A single glutamate gives this site its character. It sits on an exposed loop of the target, carries a negative charge, and has a glycine beside it and an aspartate close by, so the site as a whole invites positive and polar side chains. Around that acidic loop lie a leucine, which offers a greasy surface, and a strand edge with arginines and free backbone groups. The target is the HIRAN domain-containing protein from an uncultured *Abiotrophia* species, and the binder is an antibody Fv, a heavy-chain and a light-chain variable domain.

Target sequence: MNSLQALPDRGLVNLLNQRGKTGDNLPLPFEQEIFLLEVQIAGTSHIDYIELTLTHMQVGDRLICRREPDNYHDEWAIRFYTLDGEPIGYIPKKQNQILARLMDAGKEIYGRYQSQEKRGDWLKVMVKVYMRD

Starting binder sequence: VH: EVQLQESGPSLVKPSQTLSLTCSVTGDSITSDKWSWIRKFPGNKLEYMGYISYSGKTNYHPSLKSRISITRDTSKNQHYLQLSSVTTEDTATYYCANLRNGYWGEGTLVTVSA VL: DIVLTQSPATLSVTPGDSVSLSCRASQSMQILIHWYQQKSHESPRLLIKYNDQLMSGIPSRFSGSGSGTDFTLSINSVETEDFGMYFCQQQVVKPVTFGGGTKLEIK

The two are predicted to dock like this:
């Protein structure tokens, strides 16, 4: 099970063996994060100024996932927010129910920004979704 | 190097409008969000609101009826107006860019009859 | 509003001591904490953002940690220039809020 600090299996072994100097600090489970899936943010075309909102995003930057159980169109809705609290769209409906159930069970679900690509008049935004132990 | 500088009157009478200017150098005010924060006697910090990339504003709910944040992009300045002030509004006022942690020097505004 | 409760209110130490300052959030809403230092007659100085990201130019004796509702600023081997006020701040949930502060003072 890999986390944010996960290395390829051979990479982790090499890291443990290549302790050259002081500080035998292993990458320990305090930073465990579990990769779940990569999604395209749904509904970005409905977000005014989304390109400006995402101007300063870098690959790996954290995004907040928040449940919207009272969403009129989808009781399993999960909304993405920037770390400044700006909404930027949703986890796609076809991919959200299991994630929503994990969140309702108390698991911390969040995103990490991966890429954006302008497609005509809309923005394709890709995000990797994680769970923290 | 980004620098922020507050300016305006240091003394305002009760019931008047407090008006402050934040001058920004080294970056365009349309490229980020720009905030006003105040520090009361006793070291309590209160976030007041921001003006965003597009000119949209967001205000602390407790100030919503009295606050206005505006900008002049040609001067690279943004402005705070706080109406109907009382002595409880006496504070040091800062303008800031919270994303990078850039703060102005602050300006003490005393509200006194 | 998210209330940030800092403790202790005052921390008296001798230079060279290592200390930890606490910030507790009223709700676990994936809150990310920024830490500021403010010395007398100076503007707040951002030390750490997003719980644990040390800002450029800040000494490595400062570090941040925490998750959920409990967050910590650590100073390893306090120096004389470190005395002053420390504030935690969150901006994930509007409105933006600050903690009440911890005064770090010489014993």
């Amino acid at each position: 099970m890999n986390s944010l600090q996960a290395l390829p299996d051979r990479g982790l072994v090499n890291l443990l063996n290549q302790r050259g100097k002081t500080g035998d600090n292993l990458p320990l489970p305090f930073e465990q994060e579990i990769f779940l899936l990569e999604v395209q943010i749904a509904g970005t075309s409905h977000i005014d100024y989304i390109e400006l909102t995402l101007t300063h995003m870098q690959v790996g930057d954290r995004l907040i996932c928040r449940r919207e159980p009272d969403n009129y169109h989808d009781e399993w809705a999960i909304r993405f927010y920037t770390l400044d609290g700006e909404p930027i769209g949703y986890i796609p409906k076809k991919q959200n129910q299991i994630l929503a159930r994990l969140m309702d069970a108390g698991k911390e679900i969040y995103g990490r920004y991966q890429s954006q690509e302008k497609r005509g008049d809309w923005l394709k935004v890709m995000v990797k979704v994680y769970m923290r132990d | 190097e980004v620098q922020l500088q507050e300016s305006g009157p240091s003394l305002v009478k009760p019931s008047q409008t407090l008006s402050l200017t934040c001058s920004v150098t080294g970056d365009s005010i349309t490229s980020d969000k720009w905030s006003w924060i105040r520090k009361f006697p006793g070291n309590k910090l209160e976030y007041m609101g921001y003006i965003s990339y597009s000119g949209k504003t967001n205000y602390h709910p407790s100030l919503k009826s009295r606050i206005s944040i505006t900008r002049d992009t040609s001067k690279n300045q943004h402005y705070l107006q706080l109406s109907s002030v009382t002595t409880e509004d006496t504070a040091t006022y800062y303008c800031a860019n919270l994303r990078n942690g850039y703060w102005g020097e602050g300006t003490l505004v005393t509200v006194s009859a | 509003d998210i209330v940030l409760t800092q403790s202790p209110a005052t921390l008296s130490v001798t230079p060279g001591d290592s200390v930890s300052l606490s910030c507790r959030a009223s709700q676990s809403m994936q809150i990310l904490i920024h830490w500021y230092q403010q010395k007398s007659h100076e503007s707040p100085r951002l030390l750490i953002k997003y719980n644990d990201q040390l800002m450029s130019g800040i000494p490595s004796r400062f570090s941040g940690s925490g998750s959920g509702t409990d967050f910590t600023l650590s100073i390893n081997s306090v120096e004389t220039e470190d005395f002053g006020m420390y504030f935690c701040q969150q901006q994930v949930v509007k409105p933006v809020t600050f903690g009440g502060g911890t005064k770090l003072e010489i014993k």

Nothing here was tested at the bench: the structures are computed, and so is every effect on binding. Residues are numbered sequentially along each chain shown, not by an antibody scheme.

The glutamate is the target's E86. In the starting model, heavy-chain K33 paired with it through opposite charges, as did light-chain K94, and heavy-chain Y50 hydrogen-bonded to it. Heavy-chain Y53 lay against the target's L52, S54 and K56 against its Y49, and R99 against its H56. On the light chain, L32 and Y50 covered the target's L83, Q91 hydrogen-bonded to its D84, V92 rested on its I64, and Q30 reached the strand edge at I64, C65, E108 and I109. This was the first template.

The first mutant carried two heavy-chain replacements, Y53S in CDR-H2 and R99G in CDR-H3. It was predicted to diminish binding severely, and the template stayed. Y53 had covered the target's L52 and R99 had lain against its H56. The model gave no dependable placement for either new residue, so their contacts cannot be read. Both replacements removed most of a large side chain, and the lost surface probably hurt, but the pair does not show which loss mattered more.

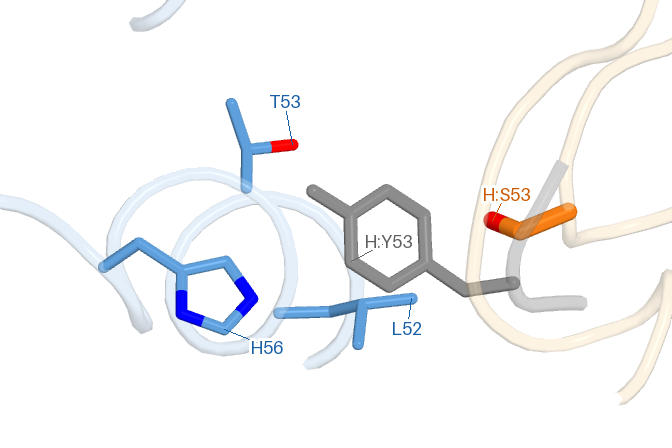
Heavy-chain Y53S, with the old side chain in gray, the new one in orange, and the target's L52, T53 and H56 in blue. Here and below, any dashes link polar atoms that lie close in one sampled model; some don't hold up in repeat predictions, and the text doesn't count them.

The next mutant had one light-chain replacement, V92T in CDR-L3. By the model it was more likely to bind, and it became the template. V92 had rested on the target's I64; T92 instead hydrogen-bonded through its side chain to the backbone of L83. Light-chain Y50 also gained a hydrogen bond to the target's D84, while heavy-chain Y50 lost its bond to E86. A likely reason is that threonine's hydroxyl could use a polar backbone group that valine could not.

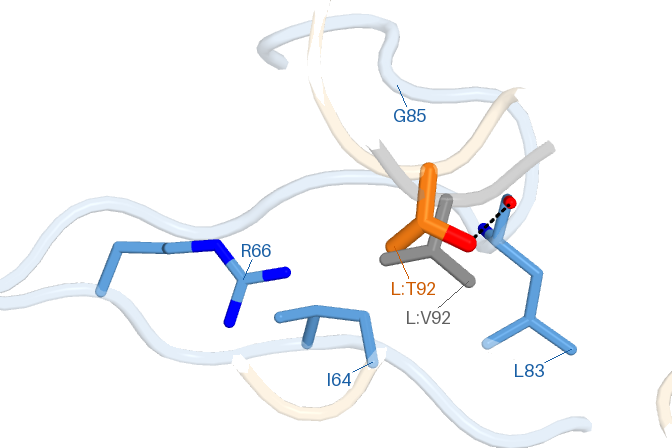
Light-chain V92T beside the target's I64, R66, L83 and G85.

Two light-chain replacements followed together, L32P in CDR-L1 and T92V, which put the original valine back. Predicted binding was about the same, so the template was kept. P32 still touched the target's L83 and added I64, while V92 gave up its hydrogen bond for contacts with I64, Y81 and G85. Elsewhere, light-chain K94 lost its salt bridge with E86 and K49 gained one with D84. Gains and losses may have offset each other, though the pair hides what each replacement did alone.

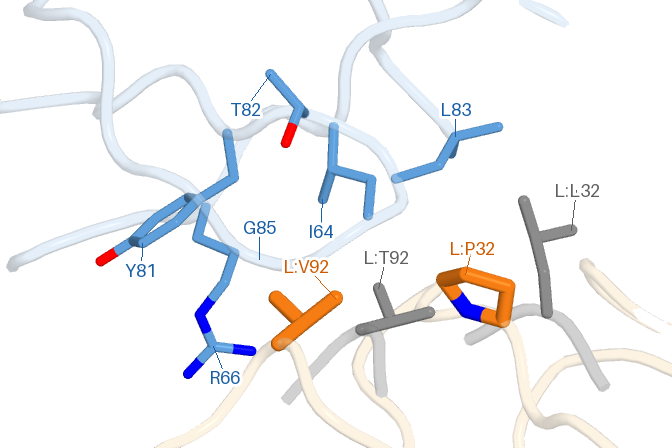
Light-chain T92V and L32P near the target's I64, R66, Y81, T82, L83, G85.

Light-chain Q30Y, in CDR-L1, made the next mutant. It was predicted to diminish binding severely, and the template stood. In the template, Q30 hydrogen-bonded to the target's R62 and lay against I64 and E108. The model could not place Y30 with confidence, so no replacement contacts can be described. Tyrosine is bulkier than glutamine and lacks its amide, which may be why it did not suit this spot.

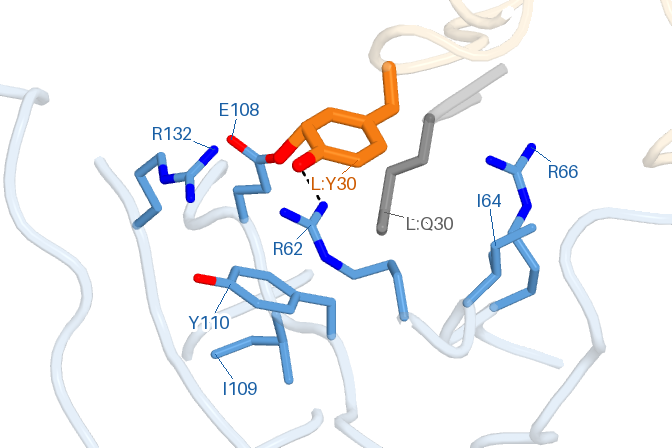
Light-chain Q30Y at the strand edge, with the target's R62, I64, R66, E108, I109, Y110 and R132.

The same position was then changed to glycine, light-chain Q30G. This mutant, too, was much less likely to bind, by the model, and was not carried forward. Glycine has no side chain with which to replace the hydrogen bond to the target's R62 or the cover over I64 and E108, and again its placement was uncertain. Taken with Q30Y, this suggests that glutamine's polar amide and moderate size both matter here.

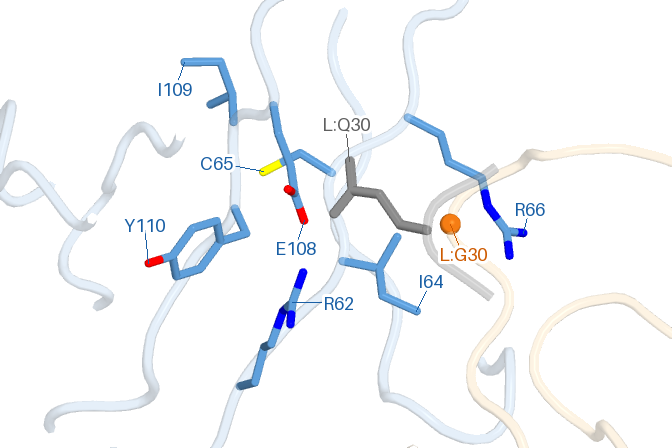
Light-chain Q30G at the strand edge, with the target's R62, I64, C65, R66, E108, I109 and Y110.

Two heavy-chain replacements came next, S31E in CDR-H1 and R99K in CDR-H3. The mutant was predicted to bind about as well as the template, which stayed in place. S31 had made only slight contact with the target's H56, and E31 made no lasting contact at all. R99 had hydrogen-bonded to H56 and lain against it; K99 only grazed H56 and D84. Keeping a positive charge at 99 may have limited the cost, but the two effects cannot be separated.

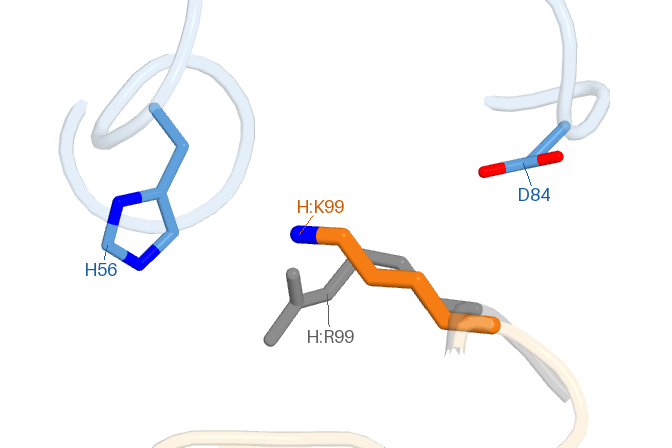
Heavy-chain R99K near the target's H56 and D84.

The following mutant carried light-chain T92S. It was less likely to bind, by the model, and the template was retained. The contacts do not explain this: S92 kept the side-chain hydrogen bond to the backbone of the target's L83, its own backbone gained one to R66, and heavy-chain Y50 regained its bond to E86. What serine lacks is threonine's methyl group, so a small loss of nonpolar surface is one possible reason.

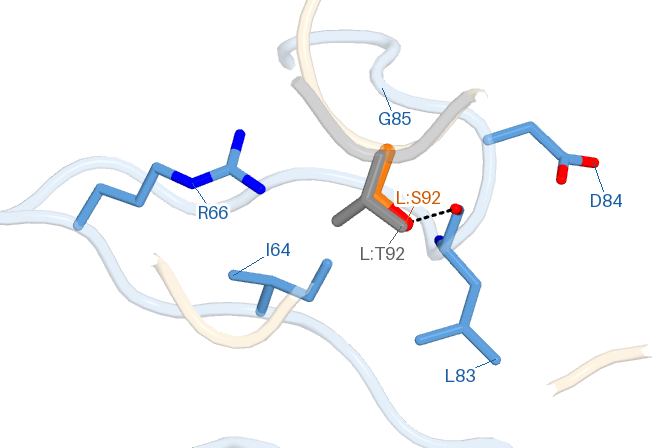
Light-chain T92S beside the target's I64, R66, L83, D84 and G85.

Heavy-chain S52T, in CDR-H2, was tried next. It left predicted binding essentially unchanged, and the template was not replaced. Neither S52 nor T52 held a steady contact with the target, so a slightly larger polar residue there probably had little to act on. Heavy-chain Y50 did hydrogen-bond to the target's E86 in this mutant, without any evident benefit.

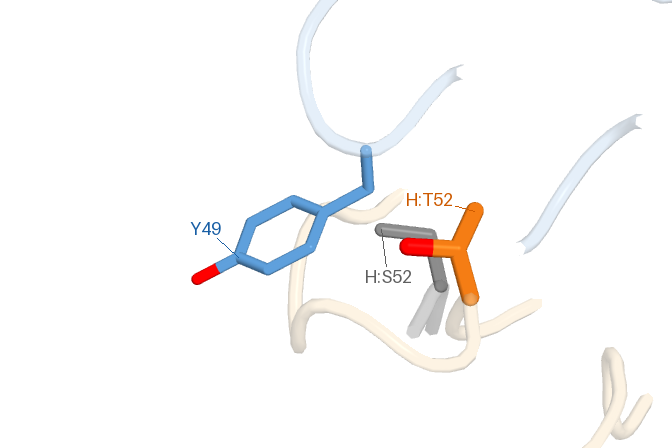
Heavy-chain S52T, with the target's Y49.

Light-chain Y50A, in CDR-L2, gave the next mutant. It was predicted to diminish binding, and the template remained. Y50 had lain over the target's L83 and D84 and hydrogen-bonded to D84; A50 held no steady contact with the target. Light-chain T92 also lost its bond to the backbone of L83. The simplest inference is that alanine was too small, and had no polar group, to do the tyrosine's work.

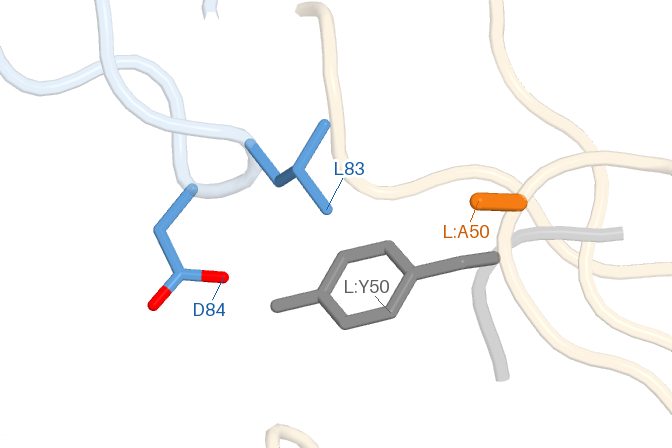
Light-chain Y50A near the target's L83 and D84.

The next mutant paired light-chain M29G, in CDR-L1, with T92V. It was predicted to diminish binding severely, and neither replacement was kept. M29 had only brushed the target's R66, whereas the backbone of G29 hydrogen-bonded to it. V92 exchanged its predecessor's bond to the backbone of L83 for contact with I64, and light-chain Y50 lost its bond to D84. Those losses may have contributed, but they hardly account for so large a drop, and the blame cannot be divided between the two.

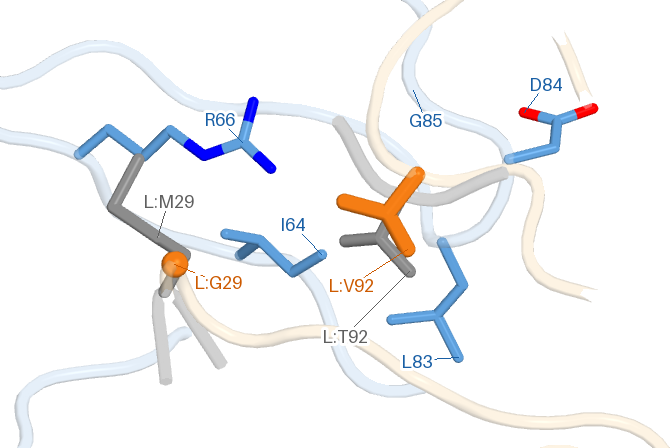
Light-chain T92V and M29G near the target's I64, R66, L83, D84 and G85.

Heavy-chain S54Y, in CDR-H2, was the next replacement. The mutant was predicted to bind about as well as the template, which was kept. S54 had touched the target's Y49, and the larger Y54 covered both Y49 and L52. The added aromatic surface brought no predicted gain, and the contacts do not say why.

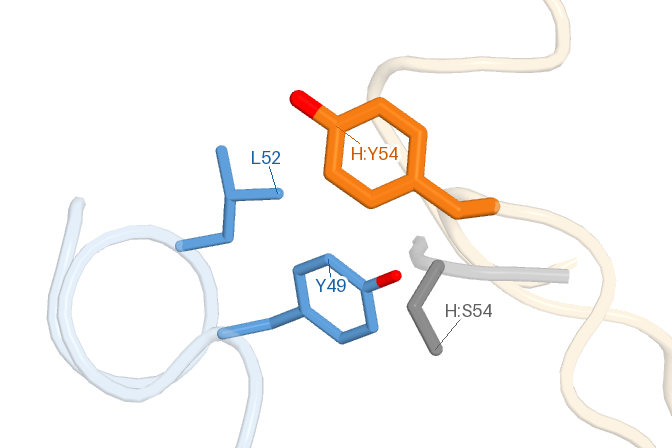
Heavy-chain S54Y against the target's Y49 and L52.

Two neighboring light-chain replacements in CDR-L1, L32V and I33V, were then made together. This mutant was more likely to bind, by the model, and became the new template. V32 kept the contact with the target's L83, and residue 33 touched nothing on the target before or after. Elsewhere, heavy-chain Y53 gained a hydrogen bond to T53, the backbone of light-chain Q30 gained one to R62, and light-chain T92 now lay against L83. The smaller valines may have let neighbors settle more closely, but neither can be credited alone.

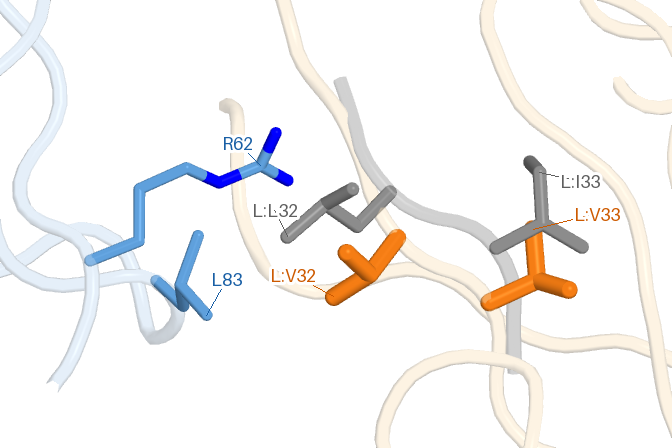
Light-chain L32V and I33V, with the target's R62 and L83.

Heavy-chain Y53R was tried on this new template. Predicted binding was about the same, so the template was unchanged. R53 still covered the target's Y49 and L52 but lost the tyrosine's hydrogen bond to T53, and heavy-chain R99 lost its contact with H56. A long side chain that kept the surface over L52 was probably enough to hold binding level, even without an aromatic ring.

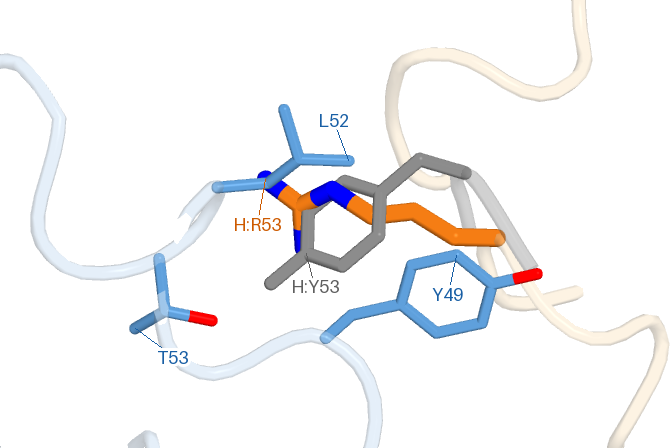
Heavy-chain Y53R against the target's Y49, L52 and T53.

Light-chain Y50S followed. It was predicted to diminish binding, and the template was kept. S50 made only marginal contact with the target's L83, and the hydrogen bond to D84 was gone. Serine has a hydroxyl, but it is much smaller than tyrosine, so size probably matters here, in keeping with the result for alanine.

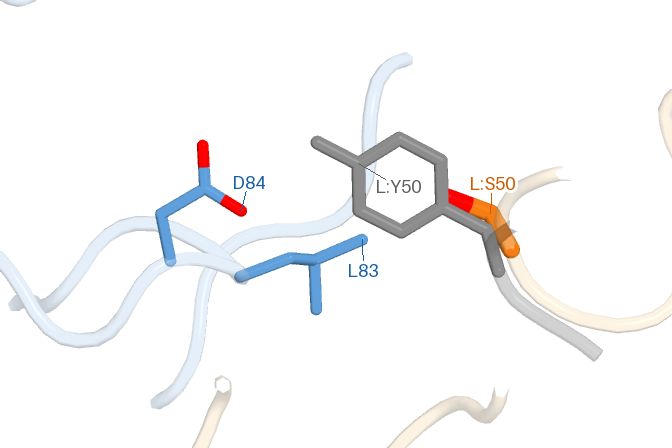
Light-chain Y50S near the target's L83 and D84.

That was the last trial. The best design was the template carrying light-chain V92T, L32V and I33V, and it was predicted to bind far better than the starting binder.

Final binder sequence: VH: EVQLQESGPSLVKPSQTLSLTCSVTGDSITSDKWSWIRKFPGNKLEYMGYISYSGKTNYHPSLKSRISITRDTSKNQHYLQLSSVTTEDTATYYCANLRNGYWGEGTLVTVSA VL: DIVLTQSPATLSVTPGDSVSLSCRASQSMQIVVHWYQQKSHESPRLLIKYNDQLMSGIPSRFSGSGSGTDFTLSINSVETEDFGMYFCQQQTVKPVTFGGGTKLEIK

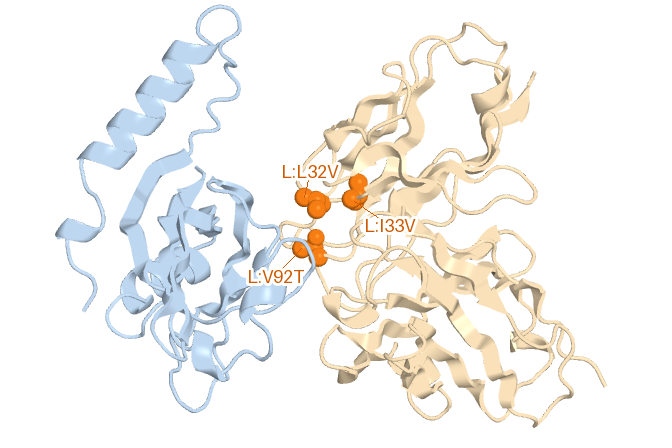
The whole final complex, with the target in pale blue, the binder in pale orange, and the side chains that differ from the start as orange spheres.

For this target, the predictions favor a light chain that fits closely around L83 and the neighboring strand edge. Light-chain position 30 wants glutamine, whose side chain and backbone both bonded to the target in the final model; tyrosine and glycine were both heavily penalized. Position 50 wants a large side chain that can cover L83 and reach D84, as tyrosine does, and small residues should be avoided. Position 92 favored threonine, which combines a hydroxyl with a methyl group: serine was worse, and valine was worse in the one direct comparison, though its results in pairs were mixed. Position 32 suits a modest nonpolar residue such as valine, with the caution that its benefit was only seen together with I33V. Glycine at 29 is a risk, though it was tested only alongside T92V.

On the heavy chain, position 53 needs reach over L52, which tyrosine or arginine can supply. Position 99 seems to suit a positive side chain near H56, since lysine was tolerated in a pair. Stripping 53 and 99 down together is best avoided. Positions 52 and 54 appear more forgiving. K33 was never varied, but its positive charge facing E86 is a sensible feature to keep.